# A minibinder meets a DUF192 protein

The starting design is a 91-residue minibinder with two helices and four strands, modelled against a DUF192 domain-containing protein from Pelistega ratti.

Target: MAKTSSIPEAPPHTITLHFPKQILTAEIVNNSTSRAKGLMFRQKLEKNTGMLFVFPDSQRRCFWMKNTFIPLSIAYIDHHHQIIDILDLHPLDETAICSSQPAMFALEVNQGWFDQHHIRVGDTINIPLLSAY

Starting design: MDFLDSLSEDELLAYITVYFASQLEDGRKFKFIGDGIKSTYVAKKGNTVIIRFIYNGKQIRITYDAKKDTFKYNASLETLREILRKLPRRV

Computed backbone of the complex, before any changes:
């Protein structure tokens, strides 16, 4: 047989993240291929939605916007669930944008969303237990 | 710094795997992926994705186990970076 199918992907799982005055629905990506794909090829990100990247360990992380059309902001989050960086990511920019310290998570949202909702470096995000993922 | 030089082994393999898989999922047909890369093949068997192609006269095989989130491959990391740099942009 010459060709059969696409990469196997688990169905998307979402999690509700509660910030003081706003709820964010985030899609969880927690394996090598779903993290690599990220939000590539998507045309939009619905209001108050995002993508939570869950890494297997705490290391310096770098992101780029190759094949990514949506203007984004990224929060790098350490293993204590504290935001260590908030940075803007510009469509199609292949410059590496890296965390300043080891990160266990990254959260991508529409650009400006963190500022609009007064979320800042040093804030703690309530990330529910993710062992089932 | 060059983003590709910052990639861990698993990240590099994941980008290559996503690239080959995405070419088939969006309905586009690519008969030649990049200079020196030919005879591409992608298959899924249960939780395993198999990618094969010929690069500079040698068969490269990447196998991804989606359940364990692990890769098997028969090329150096330097060769894999070289391959990823040569893959066409899809935008």

The binder's helix 1 lies against the target helix carrying S32, T33, A36 and K37. Its opening loop covers target C62, F63, W64 and A96, while its strands meet target I7, P8 and N31 to T33.

All structures and effects on binding here are computed guesses, and none has been measured. Each mutant is built on the baseline, the best design so far, and compared with it. Edits always name binder residues.

## Helix 1 and the strands

Q: Binder A14 rests on target S32 and T33, E25 lies near target E9, and V91 has no stable partner. Do A14L, E25P and V91W improve predicted affinity?

A: No, it drops sharply. The mutant cannot be placed reliably on the target. Leucine may crowd the target helix, but the edits cannot be separated.

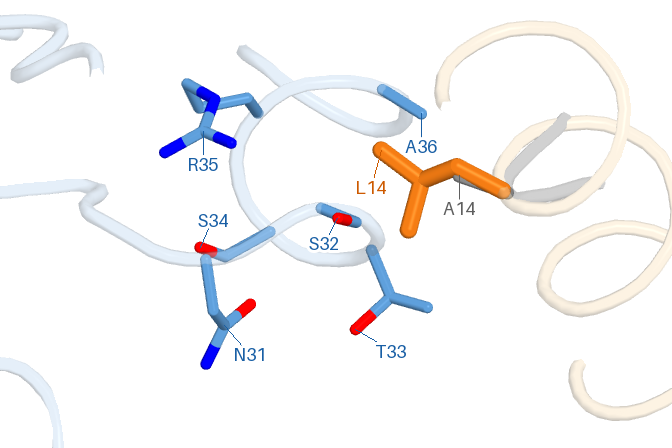
A14L overlaid on the baseline pose near target S32 and T33, with the old side chain gray, the new one orange and target residues blue. Throughout, dashed lines are the polar contacts of just the one model drawn; the description keeps to bonds found in a majority of the models.

Q: Besides binder E25 near target E9, K44 touches target P8, Y64 touches target T33, and D69 hydrogen-bonds to target S32. Is the mutant with E25D, K44E, Y64I and D69Y predicted to bind more strongly or more weakly?

A: Far more weakly. No dependable pose emerges. Disrupting D69's hydrogen bonds is one plausible cause among several.

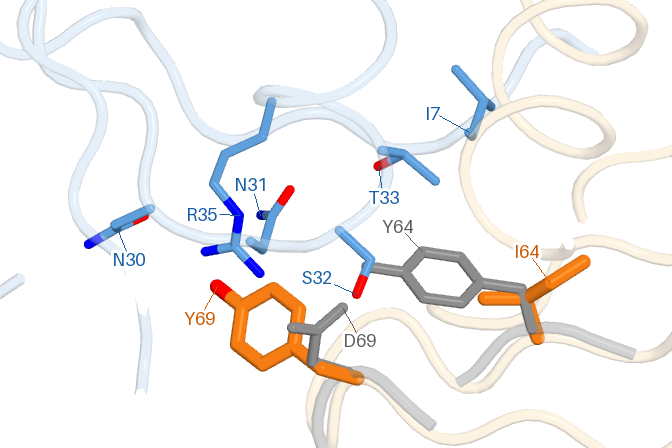
D69Y and Y64I overlaid on the baseline pose near target I7, N31, S32 and T33.

Q: Binder V42, on strand 1, only grazes target S5. Does V42M lose or gain predicted affinity?

A: Neither. Methionine reaches target S6, and binder V91 meets target F41, but these contacts apparently add little. The edit is not kept.

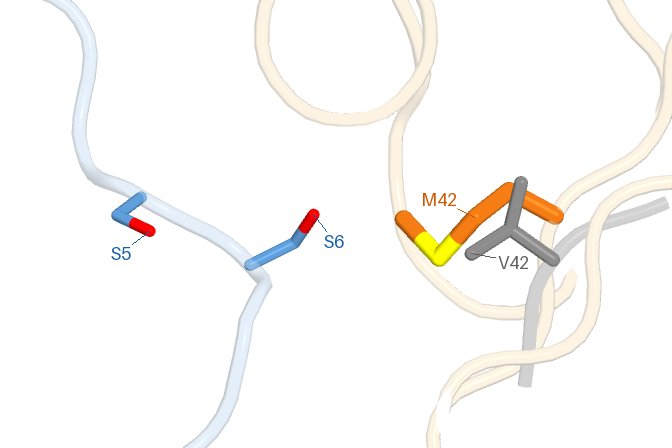
V42M beside target S5 and S6.

Q: Binder K44 and A66 lean on target P8, while D69 touches target N31 and hydrogen-bonds to target S32. After K44E, A66V and D69E, is modelled binding more or less avid?

A: Less avid, it seems. Binder E44 and V66 hold no lasting contact, and E69 bonds to target N31 in place of S32. Loosening at either patch could be responsible.

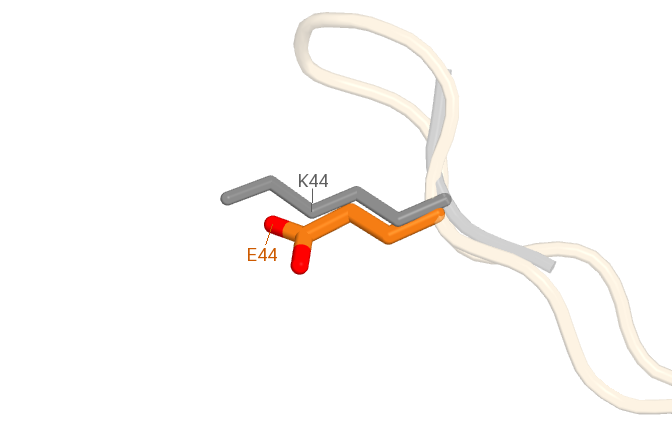
K44E, with the old binder overlaid on the new pose and no target residue near enough to draw.

## The two ends of the binder

Q: Binder F3, in the opening loop, nestles against target C62, F63, W64 and A96. Which is predicted to bind more tightly, F3L or the baseline?

A: The baseline. Leucine keeps target W64 and A96 but loses C62 and F63. A broad, flat ring probably covers this hydrophobic patch better.

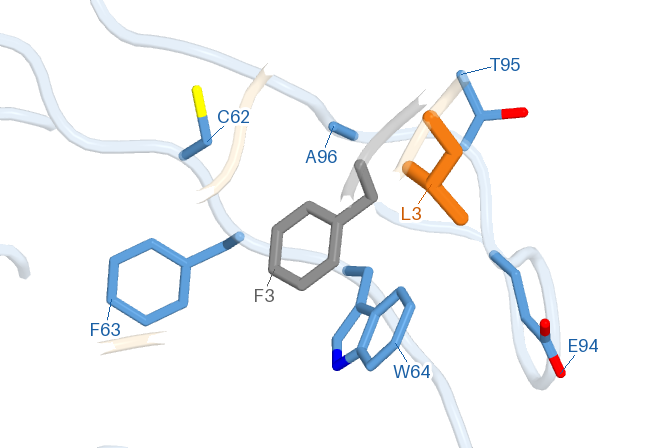
F3L beside target C62, F63, W64 and A96.

Q: Binder R90, on helix 2, just brushes target N67. Does R90K improve computed affinity?

A: No, it holds steady, and arginine stays. Lysine keeps the positive charge and the same glancing contact, which probably explains why so little changes.

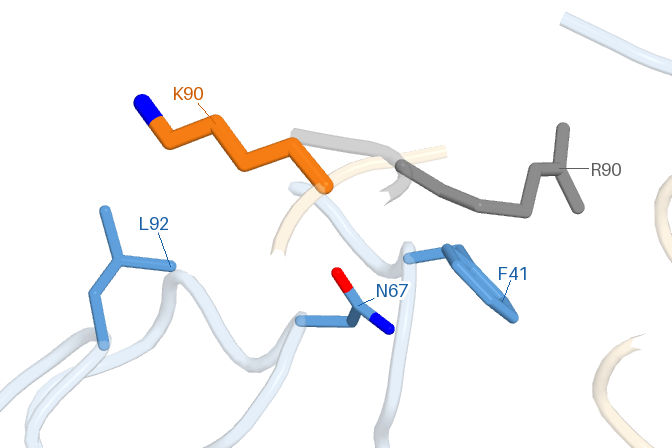
R90K near target F41, N67 and L92.

Q: Binder F3 and L4 both touch target W64, Y41 has no regular partner, and V42 grazes target S5. Do F3Y, L4K, Y41Q and V42E make a stronger or weaker predicted binder?

A: A much weaker one, with no trustworthy pose. Adding polarity and charge beside the target's hydrophobic patch may be costly, though the strand edits could also matter.

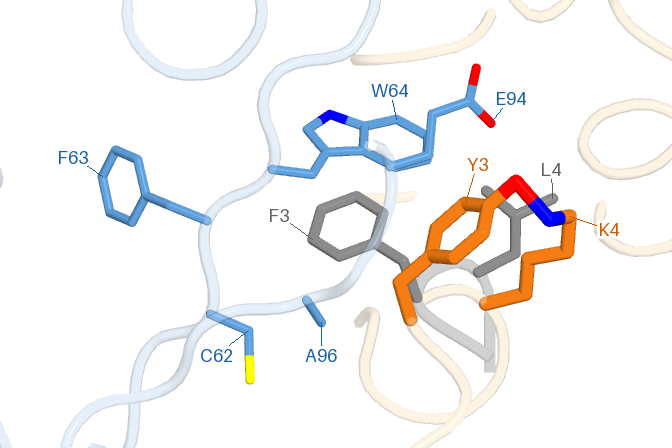
F3Y and L4K with target C62, F63, W64 and A96.

Q: Binder M1 and S6 skim the patch around target C62, K44 touches target P8, and P88 on helix 2 has no settled contact. With M1N, S6M, K44V and P88L, does the mutant lose or gain predicted affinity?

A: It gains a great deal, and all four edits enter the baseline. Binder M6 covers target C62 and A96, L88 meets target W64 and K66, and V44 keeps target P8, while N1 makes no lasting contact. Added hydrophobic packing is the likely reason, though no single edit can claim the credit.

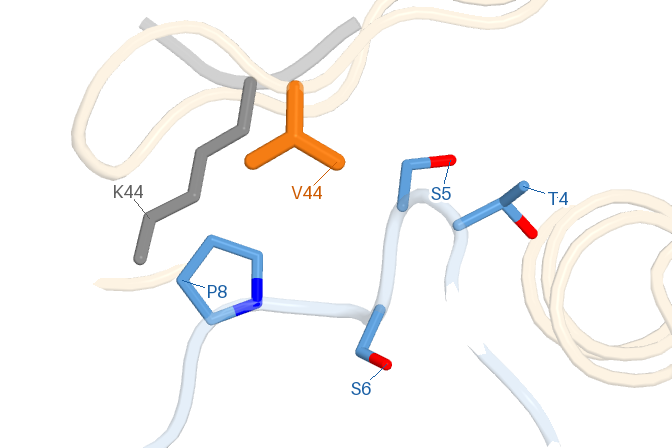
K44V near target T4, S5, S6 and P8.

Q: Binder L88 now lies against target W64 and K66. After L88M, is modelled binding more or less avid?

A: More avid, it seems, and the edit is kept. Methionine retains both partners, and its backbone hydrogen-bonds to target K66. The flexible, unbranched side chain may settle more easily here.

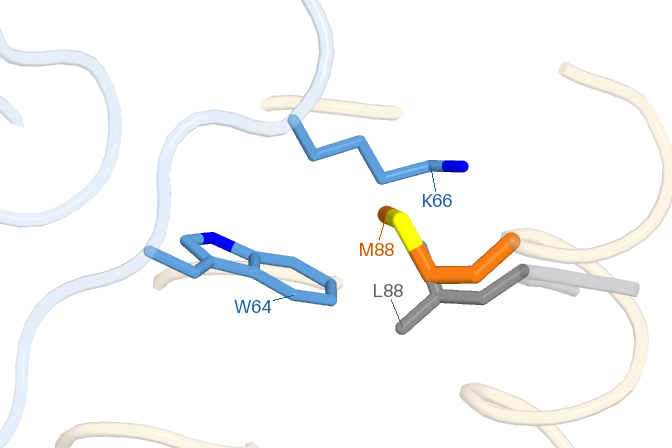
L88M beside target W64 and K66.

## Strand 4 and the helices

Q: Binder D69, on strand 4, hydrogen-bonds to both the backbone and side chain of target S32. Which is expected to bind more tightly, D69E or the baseline?

A: The baseline, by a wide margin. Glutamate again switches to target N31, and binder L4's packing and Y15's hydrogen bond with target W64 disappear. Since the charge is unchanged, the extra carbon probably carries the carboxylate past its partners.

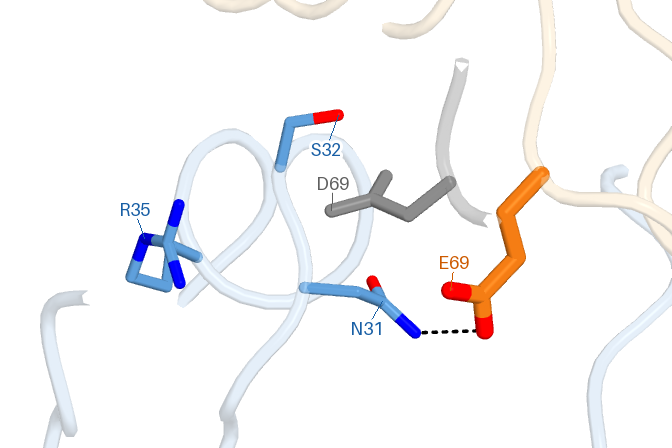
D69E beside target N31, S32 and R35.

Q: Binder G46 and N47 graze target P8, M88 rests on target W64 and K66, and V91 brushes target K66 and N67. Do G46V, N47F, M88E and V91Q improve predicted affinity?

A: No, it drops. Binder E88 forms a salt bridge with target K66 and Q91 hydrogen-bonds to target N67, but V46 and F47 remain peripheral, and binder V49 and Y64 lose target I7. The new polar contacts perhaps fail to repay that lost packing.

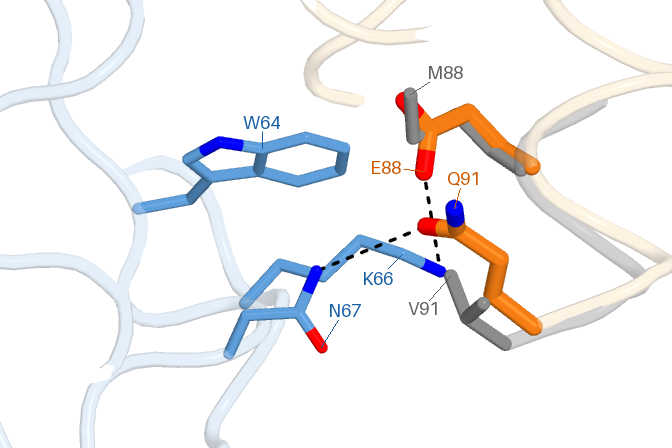
M88E and V91Q with target W64, K66 and N67.

Q: Binder Y15, on helix 1, touches target A36 and hydrogen-bonds to target W64. Binder A21 meets target I7, and N47 skims target P8. Do Y15N, A21M and N47E make a stronger or weaker predicted binder?

A: A weaker one. Binder N15 hardly reaches target A36 and loses W64, while M21 and E47 keep the old partners. Binder E25 gains a salt bridge to target K37, but V49 and Y64 leave target I7. Removing the tyrosine ring is a likely, though unisolated, cause.

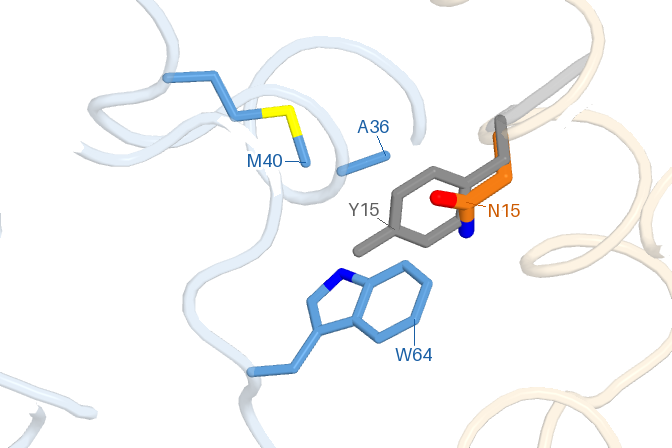
Y15N near target A36, M40 and W64.

## The target's N-terminal stretch and its aromatic patch

Q: Binder A21 touches target I7, Y64 touches target I7 and T33, and V42 now lacks a stable contact. With A21N, V42M and Y64W, does the mutant lose or gain computed affinity?

A: It gains, and all three edits carry forward. Binder N21 hydrogen-bonds to the backbone of target I7. M42 lies against target I7 and pairs backbone to backbone with target S5, while the binder's new W64 covers target N31 and T33. Together they may secure the target's N-terminal stretch, although V42M alone made no clear difference earlier.

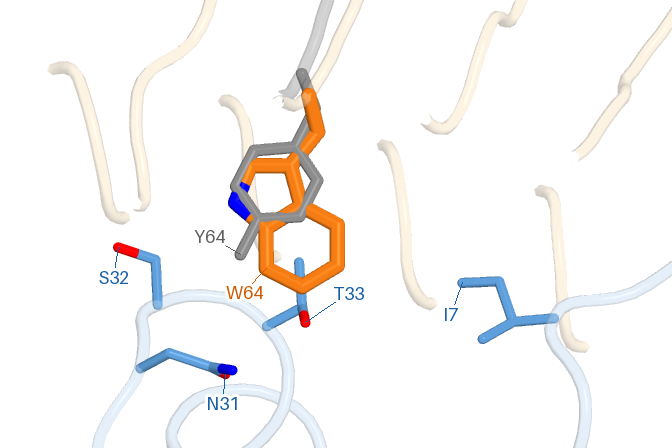
Binder Y64W beside target I7, N31, S32 and T33.

Q: Binder K31 has no consistent partner, V49 touches target I7, and M88 sits on target W64 and K66. After K31E, V49I and M88L, is predicted binding more or less avid?

A: Less avid, it seems. Binder I49 adds target P8, L88 regains a backbone hydrogen bond to target K66 that the baseline had lost, and E31 stays unengaged. However, binder Y19 loses its bond to target N67, and L24 leaves target T4 and S6. The result fits the earlier preference for methionine at 88, without isolating it.

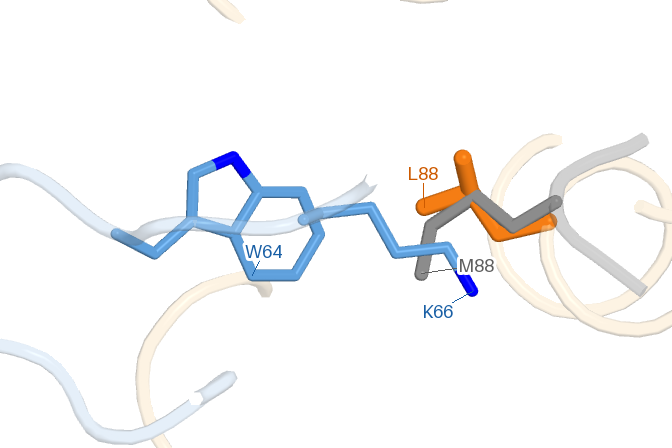
M88L beside target W64 and K66.

Q: Binder F3 spans target C62, F63, W64 and A96, L24 runs along target T4 to S6, and A66 no longer has a regular contact. Which is predicted to bind more tightly, the mutant with F3W, L24A and A66M or the baseline?

A: The baseline. Binder W3 keeps only target W64, A24 keeps only target S6, and M66 scarcely meets target I7. Tryptophan may be too bulky for its site, alanine too small for its own, or both.

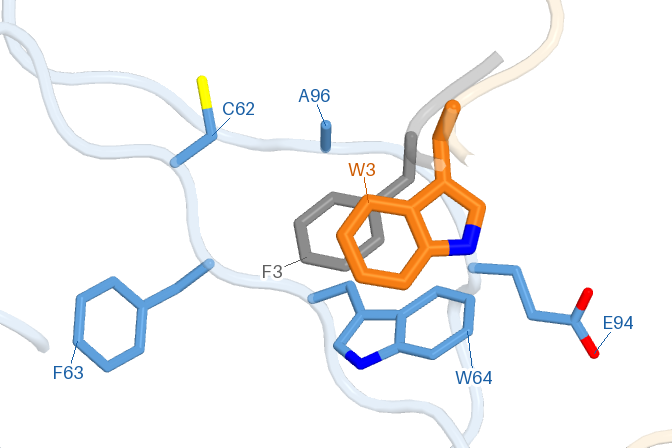
F3W with target C62, F63, W64 and A96.

Q: Binder M42 presses on target I7 and shares a backbone hydrogen bond with target S5. Does M42N improve predicted affinity?

A: No, it drops. Asparagine loses both interactions and merely brushes target T4. In this baseline, methionine's hydrophobic packing probably helps hold the two backbones together.

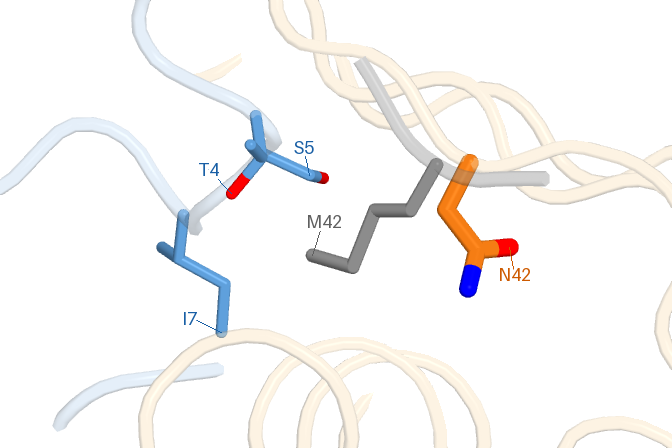
M42N near target T4, S5 and I7.

## The whole interface

The best design carries M1N, S6M, A21N, V42M, K44V, Y64W and P88M. It is predicted to bind far better than the start, with a confidently modelled interface.

Final design: NDFLDMLSEDELLAYITVYFNSQLEDGRKFKFIGDGIKSTYMAVKGNTVIIRFIYNGKQIRITWDAKKDTFKYNASLETLREILRKLMRRV

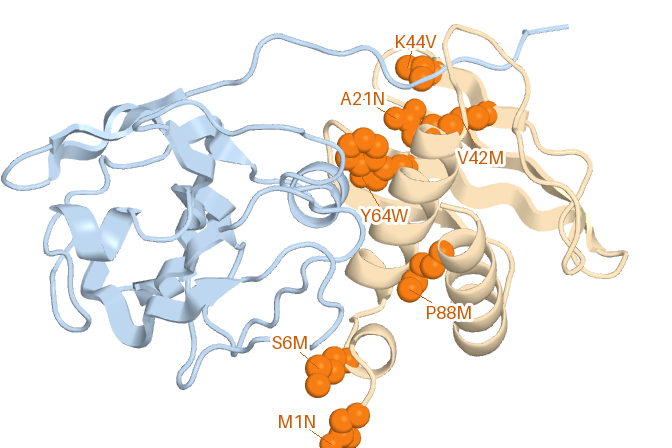
The final complex, with the target pale blue, the binder pale orange and side chains that differ from the start as orange spheres.

Around target C62, W64, K66 and A96, the predictions favor hydrophobic cover. Single edits support phenylalanine over leucine at binder position 3, and methionine over leucine at 88. Binder L4, M6 and Y15 complete the patch, though they are edited only in groups.

At target S32, the predictions favor a short aspartate at binder position 69, with a small A14 nearby. Along target S5 to P8, they favor hydrophobic packing combined with hydrogen bonds to the target backbone. Binder M42 beats asparagine directly, while support for binder N21, L24 and V44, and for the tryptophan over target N31 and T33, comes from combined edits.

The predictions argue against lengthening binder D69, trimming F3 to leucine or putting a short polar residue at 42. Less directly, they discourage placing charges on the hydrophobic patches, or counting on a new salt bridge to make up for lost packing.